Engineer: A histidine sits among exposed hydrophobic side chains at the site on our target, a DsrE/DsrF-like family protein from Flavobacteriaceae.

The target sequence is: MKKIVLAFALVLSANAVTYAAPMTTNNSESVLFQETKGEKFAILVQSIKNLRASIMTASEMKQANPKVDFEIVIMGQMVQELHNKEFRAEFDAANKAGIKLVVCEFALKVYGVDMKDLPSYFIGTPNAHKYMFQLNEKNYNTLSI

The starting minibinder, 77 residues long, is: DDEEERLRELAQELAEMMQEAIEEARGDPDAARRFQQLRQAFIQAMQDARNAAERRRRLIRYFDEYFQLMDEWFRRQ

The predicted pose of the binder on its target:
């Protein structure tokens, strides 16, 4: 099983390196799979600072390539900050850009945050890390910060 | 009261999450051992808590420790 750090580094190199440079490949499906692998990303965040940084990164990547599928998975005590109006415009813009915002429901319960008090586009998952492992199984390039 | 019942339900959920982690980590004996030790300590800590405020503090602490351990394990995968 490939380590997450190594896979993430390979994806970044693949985005800049011409996997399609040898145009002699006999299998166009192989080329398509490489492009698909380079287009799916997920970041797990535990602070509002890292959430904001991840939104910025995801927005830049989607602007450069609209096919990018980017998920940001949110957990920890910082879930108490998600209703704060200070960040609302950034969250709205991320949602409008097609960035998927996923929040750990167990963290919401522990810290006493009602899901209905968050913007409606936040998607709940019972367990943030379990969700991240499931994304790995779906060939997402994953990182935790 | 209602707060005590809520804390007991959350504690049961966290213990179940730790048990699932033990099972998922069975191919990684060191990680499985750490989750097992964490779960045993958590159950003991919740049994030792004398009131709702103490129970809440311990629940949050062990939830943070569970997160840290899961995150360490996730980063190695």
């Amino acid at each position: 099983m490939k380590k997450i750090v190594l896979a993430f580094a390979l994806v970044l190199s693949a985005n800049a390196v011409t996997y399609a440079a040898p145009m002699t490949t006999n299998n166009s499906e192989s080329v398509l799979f490489q492009e698909t692998k380079g287009e799916k990303f997920a970041i797990l965040v535990q602070s509002i600072k890292n959430l904001r940084a991840s939104i910025m990164t995801a927005s830049e990547m989607k602007q450069a390539n609209p096919k990018v599928d980017f998920e940001i998975v949110i957990m920890g005590q910082m879930v108490q900050e998600l209703h704060n109006k200070e960040f609302r415009a950034e969250f709205d813009a991320a949602n409008k850009a097609g960035i998927k915002l996923v929040v750990c429901e167990f963290a919401l319960k522990v810290y006493g945050v009602d899901m209905k008090d968050l913007p409606s586009y936040f998607i709940g998952t019972p367990n943030a890390h379990k969700y991240m492992f499931q994304l790995n199984e779906k060939n997402y390039n994953t990182l935790s910060i | 009261d209602d707060e005590e019942e809520r804390l007991r339900e959350l504690a049961q959920e966290l213990a179940e999450m730790m048990q699932e982690a033990i099972e998922e980590a069975r191919g990684d004996p060191d990680a499985a051992r750490r989750f097992q030790q964490l779960r045993q300590a958590f159950i003991q800590a919740m049994q030792d808590a004398r009131n709702a405020a103490e129970r809440r503090r311990r629940l949050i602490r062990y939830f943070d420790e569970y997160f840290q351990l899961m995150d360490e394990w996730f980063r190695r995968q």

How do they meet?

Analyst: Every structure here is computed, and every statement about binding is a prediction from a modelled interface, not a measurement. That histidine is the target's His129. The binder's third helix runs across it, reaching target Val110 and Tyr111 at one end and Phe133 and Ser144 at the other. The binder's first helix covers target Phe106.

Engineer: What happens with F63L and F74L together?

Analyst: Binder Phe63 rests against target Phe106, Ala107, Val110 and Tyr111, while Phe74 meets target His129, Met132, Phe133, Thr142 and Ser144. The mutant is predicted to bind far worse than the start, with no reliable placement. Leucine may fill too little space, though either mutation could be responsible.

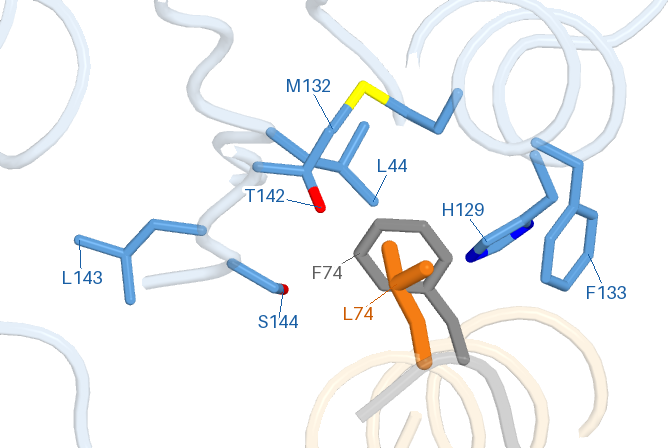
F74L beside target His129, Met132 and Phe133, with the old side chain gray, the new one orange and target residues blue. Only one of the repeated predictions is pictured each time, with dashes for its possible hydrogen bonds; the text counts only contacts that most of the models share.

Engineer: What about Y66T with D71Y?

Analyst: Binder Tyr66 hydrogen-bonds to target Asn127, and Asp71 to target His129 and Ser144. Predicted affinity decreases sharply. The bound arrangement is uncertain, so lost hydrogen bonds and crowding by the new tyrosine are only possible explanations.

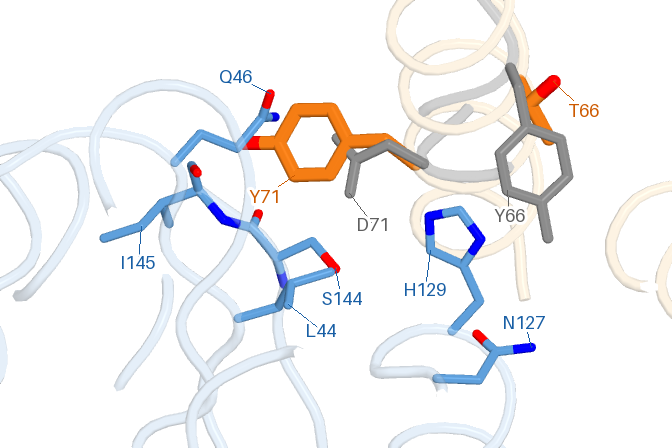
D71Y and Y66T near target Asn127, His129 and Ser144.

Engineer: And Y66N with F74Y?

Analyst: These replace the binder's link to target Asn127 and its ring beside target Met132 and Phe133. The predicted effect is strongly negative. Asn66 makes no lasting contact, and Tyr74 keeps only Phe133, while binder Asp71 loses a hydrogen bond to target His129. Asparagine may be too short, and the added hydroxyl may suit the hydrophobic patch poorly.

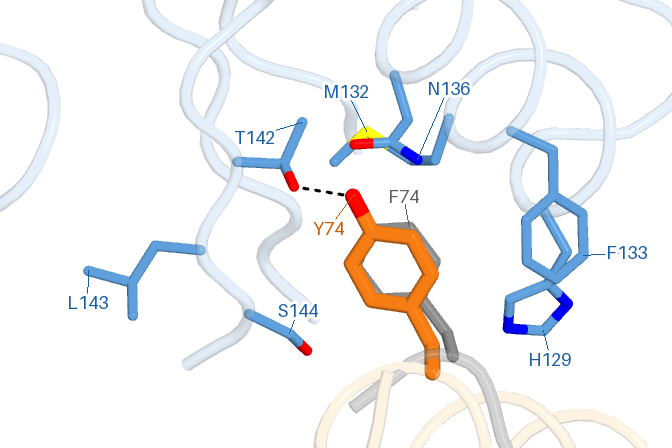
F74Y with target Met132, Phe133 and Asn136.

Engineer: How do L14Q and F74I fare?

Analyst: Binder Leu14 lies against target Phe106, and Phe74 occupies the patch around target Phe133. This mutant is predicted to bind much worse and finds no dependable pose. A polar residue at one hydrophobic contact and a branched one at the other plausibly disturb both.

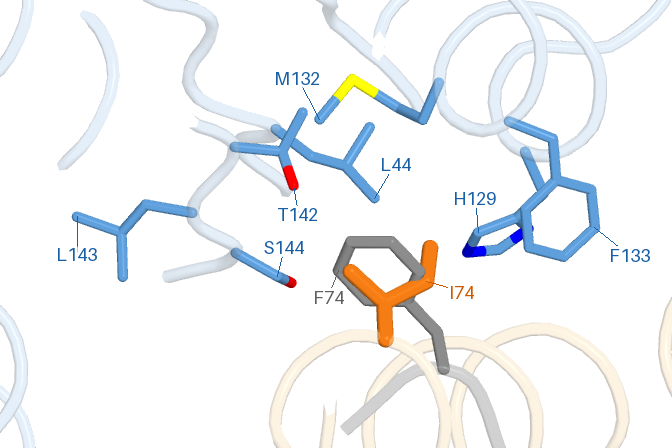
F74I beside target Met132, Phe133 and Thr142.

Engineer: What do M17H and R76N do?

Analyst: Binder Met17 touches target Phe106, whereas Arg76 has no persistent partner. Predicted affinity is essentially unchanged, so the start remains the running best. His17 keeps the Phe106 contact and hydrogen-bonds to target Asn127. Binder Asp71 gains a bond to target Gln46, but Arg75 loses its bond to the target's Ser144 backbone, so gains and losses may cancel.

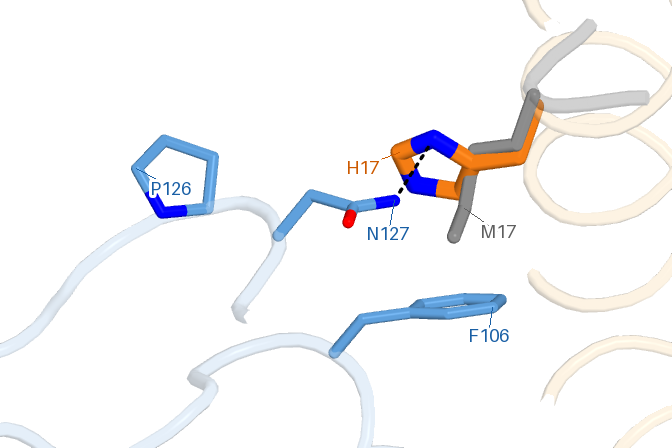
M17H near target Phe106, Pro126 and Asn127.

Engineer: And L14E combined with F74W?

Analyst: The original leucine covers target Phe106, and the phenylalanine sits between target Phe133 and the strand carrying Ser144. The predicted effect is negative and large, with no trustworthy pose. A charge against Phe106 could be costly, tryptophan could be too bulky, or both.

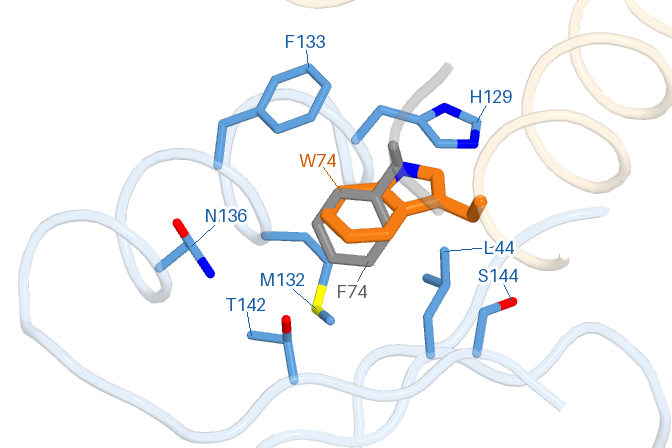
F74W among target His129, Met132, Phe133 and Ser144.

Engineer: What comes of E16R with F63V?

Analyst: Binder Glu16 makes no regular target contact, while Phe63 touches target Phe106, Ala107, Val110 and Tyr111. Predicted affinity increases, and both mutations enter the running best. Val63 keeps Phe106 and Val110. Binder Leu10 now reaches Val110, Arg6 bonds to that residue's backbone, and Met17 meets target Asn127, although some packing elsewhere goes. The smaller valine may let the first helix settle closer, but its effect cannot be separated from that of E16R.

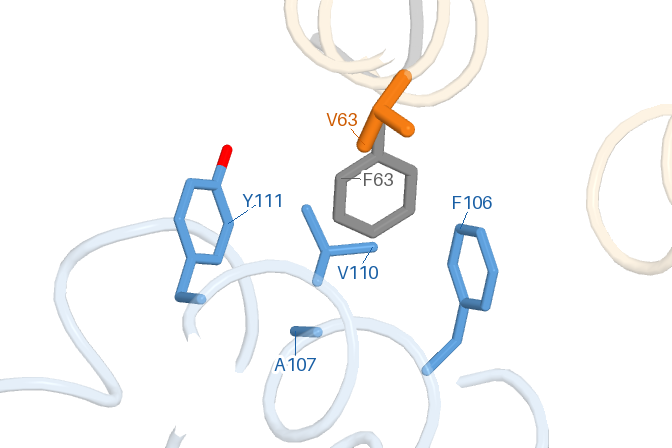
F63V facing target Phe106, Ala107, Val110 and Tyr111.

Engineer: From there, what about E20D and V63W?

Analyst: Binder Glu20 forms a salt bridge with target Lys130, and Val63 touches target Phe106 and Val110. The pair is predicted to bind far worse. The shorter Asp20 only grazes Lys130. Trp63 reaches target Met75, Phe106, Ala107 and Tyr111, but binder Arg6 and Leu10 lose Val110. Its bulk may hold the first helix away, adding to the cost of the lost salt bridge.

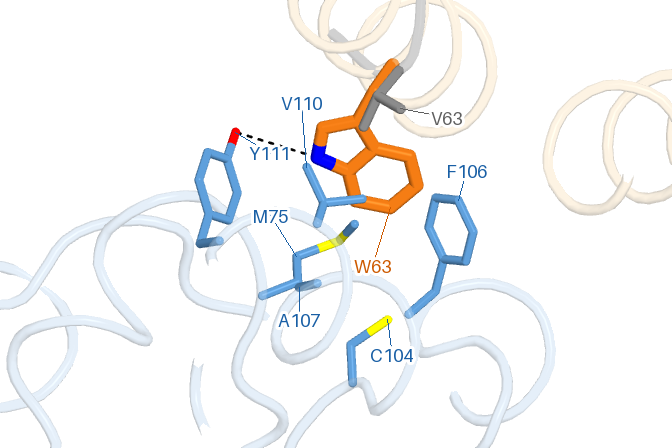
V63W near target Met75, Phe106, Val110 and Tyr111.

Engineer: What does F74M do alone?

Analyst: In the running best, Phe74 contacts target Met132, Phe133 and Ser144. Predicted affinity decreases steeply. Met74 touches target Leu44 instead, and the binder shifts, losing hydrogen bonds to target Val110, Asn127 and His129. This isolates position 74 and suggests that the rigid phenyl ring holds the pose in a way a flexible chain cannot.

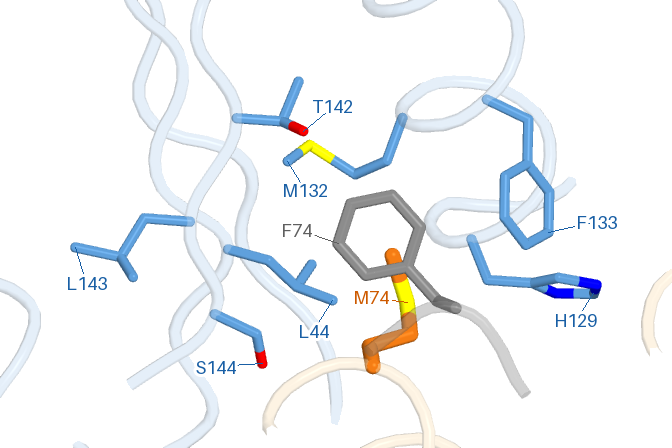
F74M with target Leu44, Met132, Phe133 and Ser144.

Engineer: And R75Y?

Analyst: Binder Arg75 leans on target Ser144 and hydrogen-bonds to its backbone. The predicted effect is strongly negative. Tyr75 finds no stable partner, binder Asp71 loses contacts with target His129, and Arg6 loses its bond to target Val110. Arginine's reach and hydrogen-bond donors probably help secure this end of the helix.

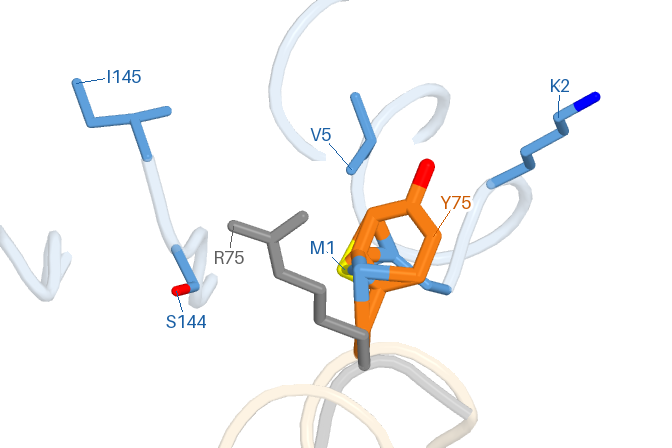
R75Y beside target Ser144 and Ile145.

Engineer: How about E24R with M70F?

Analyst: Binder Glu24 pairs with target Lys130, and Met70 rests on target His129. This mutant is predicted to bind better and becomes the running best. Arg24 lies against target Phe133 and forms a salt bridge with Glu137, while Phe70 spans target Leu44, His129 and Phe133. Fuller packing and the new charge pair seem to outweigh contacts lost at target Lys109 and Val110, though neither mutation can take sole credit.

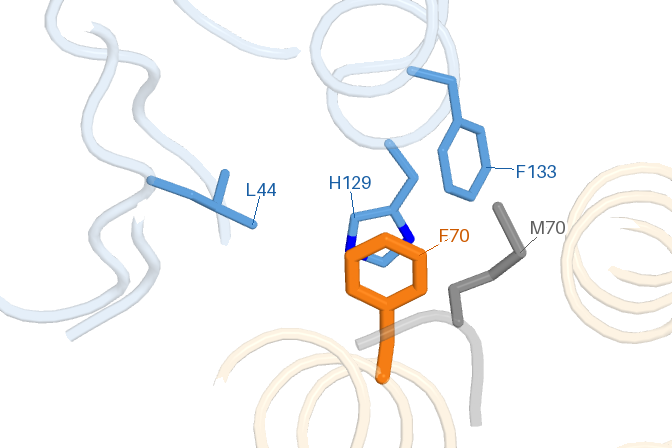
M70F among target Leu44, His129 and Phe133.

Engineer: What does R57Q change?

Analyst: Binder Arg57 has no sustained contact with the target. The predicted effect is about neutral, and the mutation is not kept. Glutamine makes no such contact either, which probably explains the indifference.

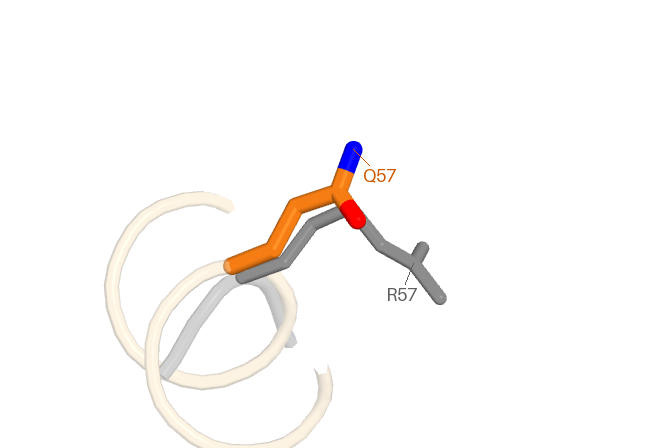
R57Q, with no target residue close enough to be drawn.

Engineer: And W73F?

Analyst: Binder Trp73 lies against target Phe133. Predicted affinity decreases. Phe73 still touches Phe133, and binder Phe74 gains contact with it as Glu20 loses contact. These exchanges do not clearly explain the result, although tryptophan's broader ring may cover the surface more fully.

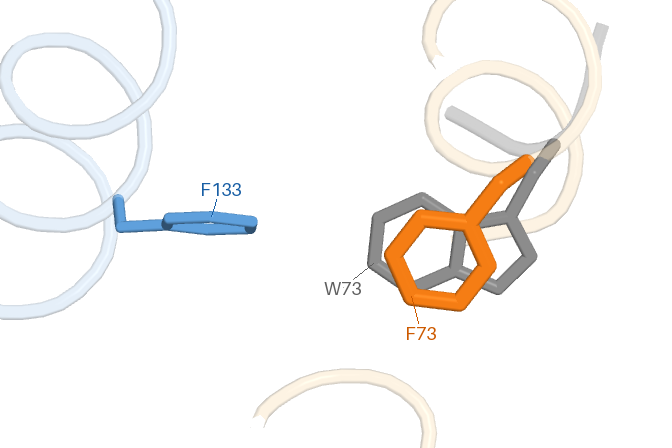
W73F next to target Phe133.

Engineer: What happens with Y66R and F70L?

Analyst: Binder Tyr66 now touches and hydrogen-bonds to target His129, which Phe70 also contacts along with Leu44 and Phe133. The mutant is predicted to bind far worse, and no credible pose emerges. Removing both rings may leave the histidine poorly enclosed.

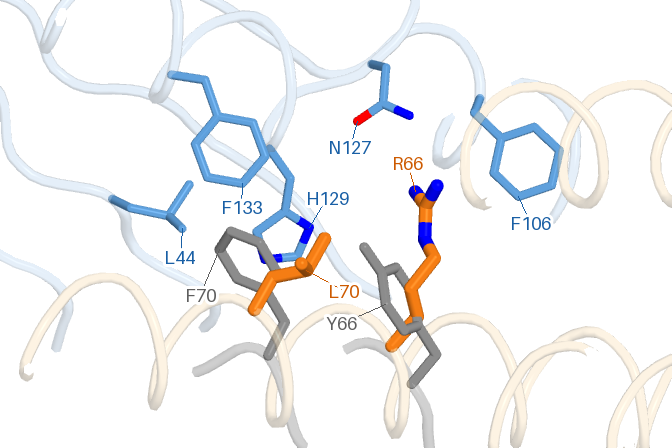
F70L and Y66R near target Leu44, Asn127, His129 and Phe133.

Engineer: And if F70L comes with R56M?

Analyst: Binder Arg56 only brushes target Val110, while Phe70 bridges target Leu44, His129 and Phe133. Predicted affinity decreases greatly. Met56 has no consistent contact, and Leu70 touches target Met75 and His129 but misses Leu44 and Phe133. Binder Tyr66 and Phe67 also lose packing. The missing ring is the likelier cause, though it is not isolated.

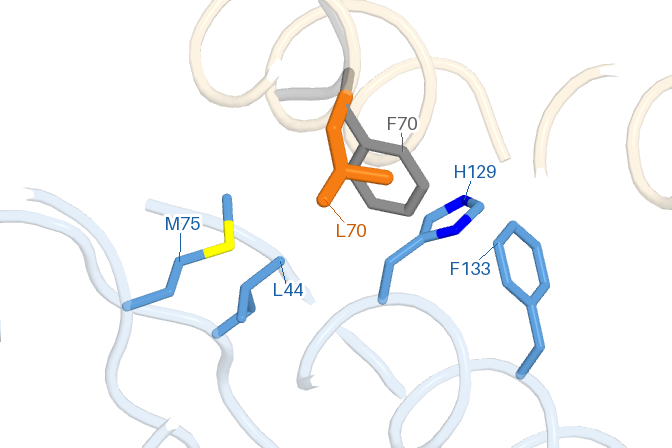
F70L with target Leu44, Met75, His129 and Phe133.

Engineer: What about D71V?

Analyst: Binder Asp71 at this stage hydrogen-bonds to target Ser144. The predicted effect is positive, so D71V joins the running best. Val71 nestles against Ser144, and both it and binder Arg75 make backbone hydrogen bonds with that serine. Binder Gln68 gains a bond to target Gln46 as Phe67 loses one, and Phe74 regains target Phe133. A compact, uncharged side chain may fit here without the cost of burying a carboxylate or the bulk of the earlier tyrosine.

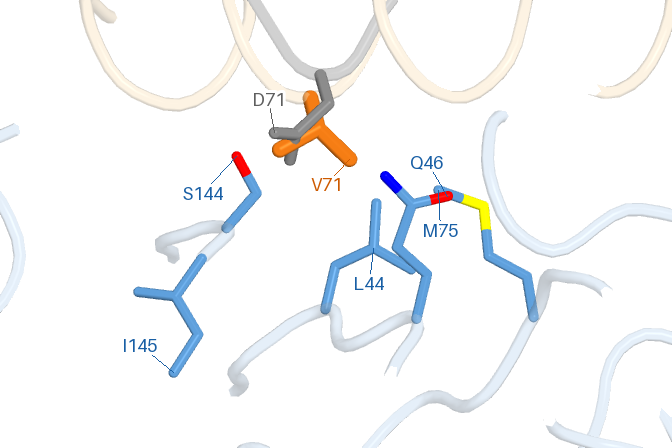
D71V near target Leu44, Gln46 and Ser144.

Engineer: How do F67D and F74V fare?

Analyst: Binder Phe67 covers target Met75, Gly76, Phe106, Ala107 and His129. Phe74 meets target Met132, Phe133 and the strand from Thr142 to Ser144. This mutant is predicted to bind worse. Asp67 keeps Met75 and hydrogen-bonds to His129, while Val74 scarcely reaches Ser144. The new polar contacts apparently cannot repay the lost aromatic packing.

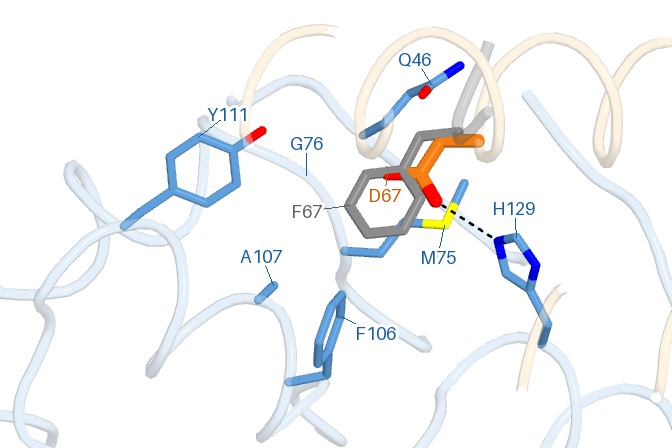
F67D among target Met75, Gly76, Phe106 and His129.

Engineer: Which design is best overall?

Analyst: The one carrying E16R, E24R, F63V, M70F and D71V. It is predicted to bind far better than the start, with a confidently modelled interface.

Its sequence is: DDEEERLRELAQELARMMQEAIERARGDPDAARRFQQLRQAFIQAMQDARNAAERRRRLIRYVDEYFQLFVEWFRRQ

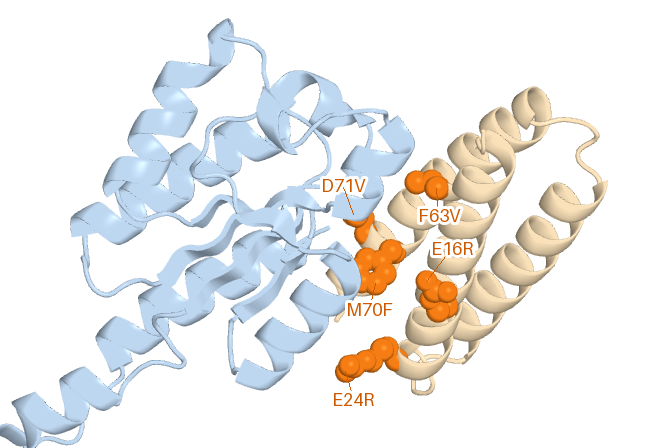
The whole final complex, with the target pale blue, the binder pale orange and side chains that differ from the start as orange spheres.

Engineer: So what does this target want from a binder?

Analyst: The predictions favor an aromatic face on the binder's third helix. Tyr66, Phe67 and Phe70 surround target His129, Trp73 covers target Phe133, and Phe74 fits between that residue and the neighboring strand. On the first helix, hydrophobic Leu10, Leu14 and Met17 cover target Phe106. Binder positions 63 and 71 appear to suit a compact valine, with the cleaner evidence at 71. Around the rim, long charged side chains are favored: binder Glu20 for target Lys130, Arg24 for target Glu137, and Arg75 beside target Ser144.

The predictions argue against replacing Phe74, since every mutant that does so has lower predicted affinity, and against phenylalanine at 73 or tyrosine at 75. With less certainty, because the mutations come in pairs, they also discourage polar residues at 14, removing the rings at 66, 67 or 70, shortening Glu20, and putting tryptophan at 63 or tyrosine at 71.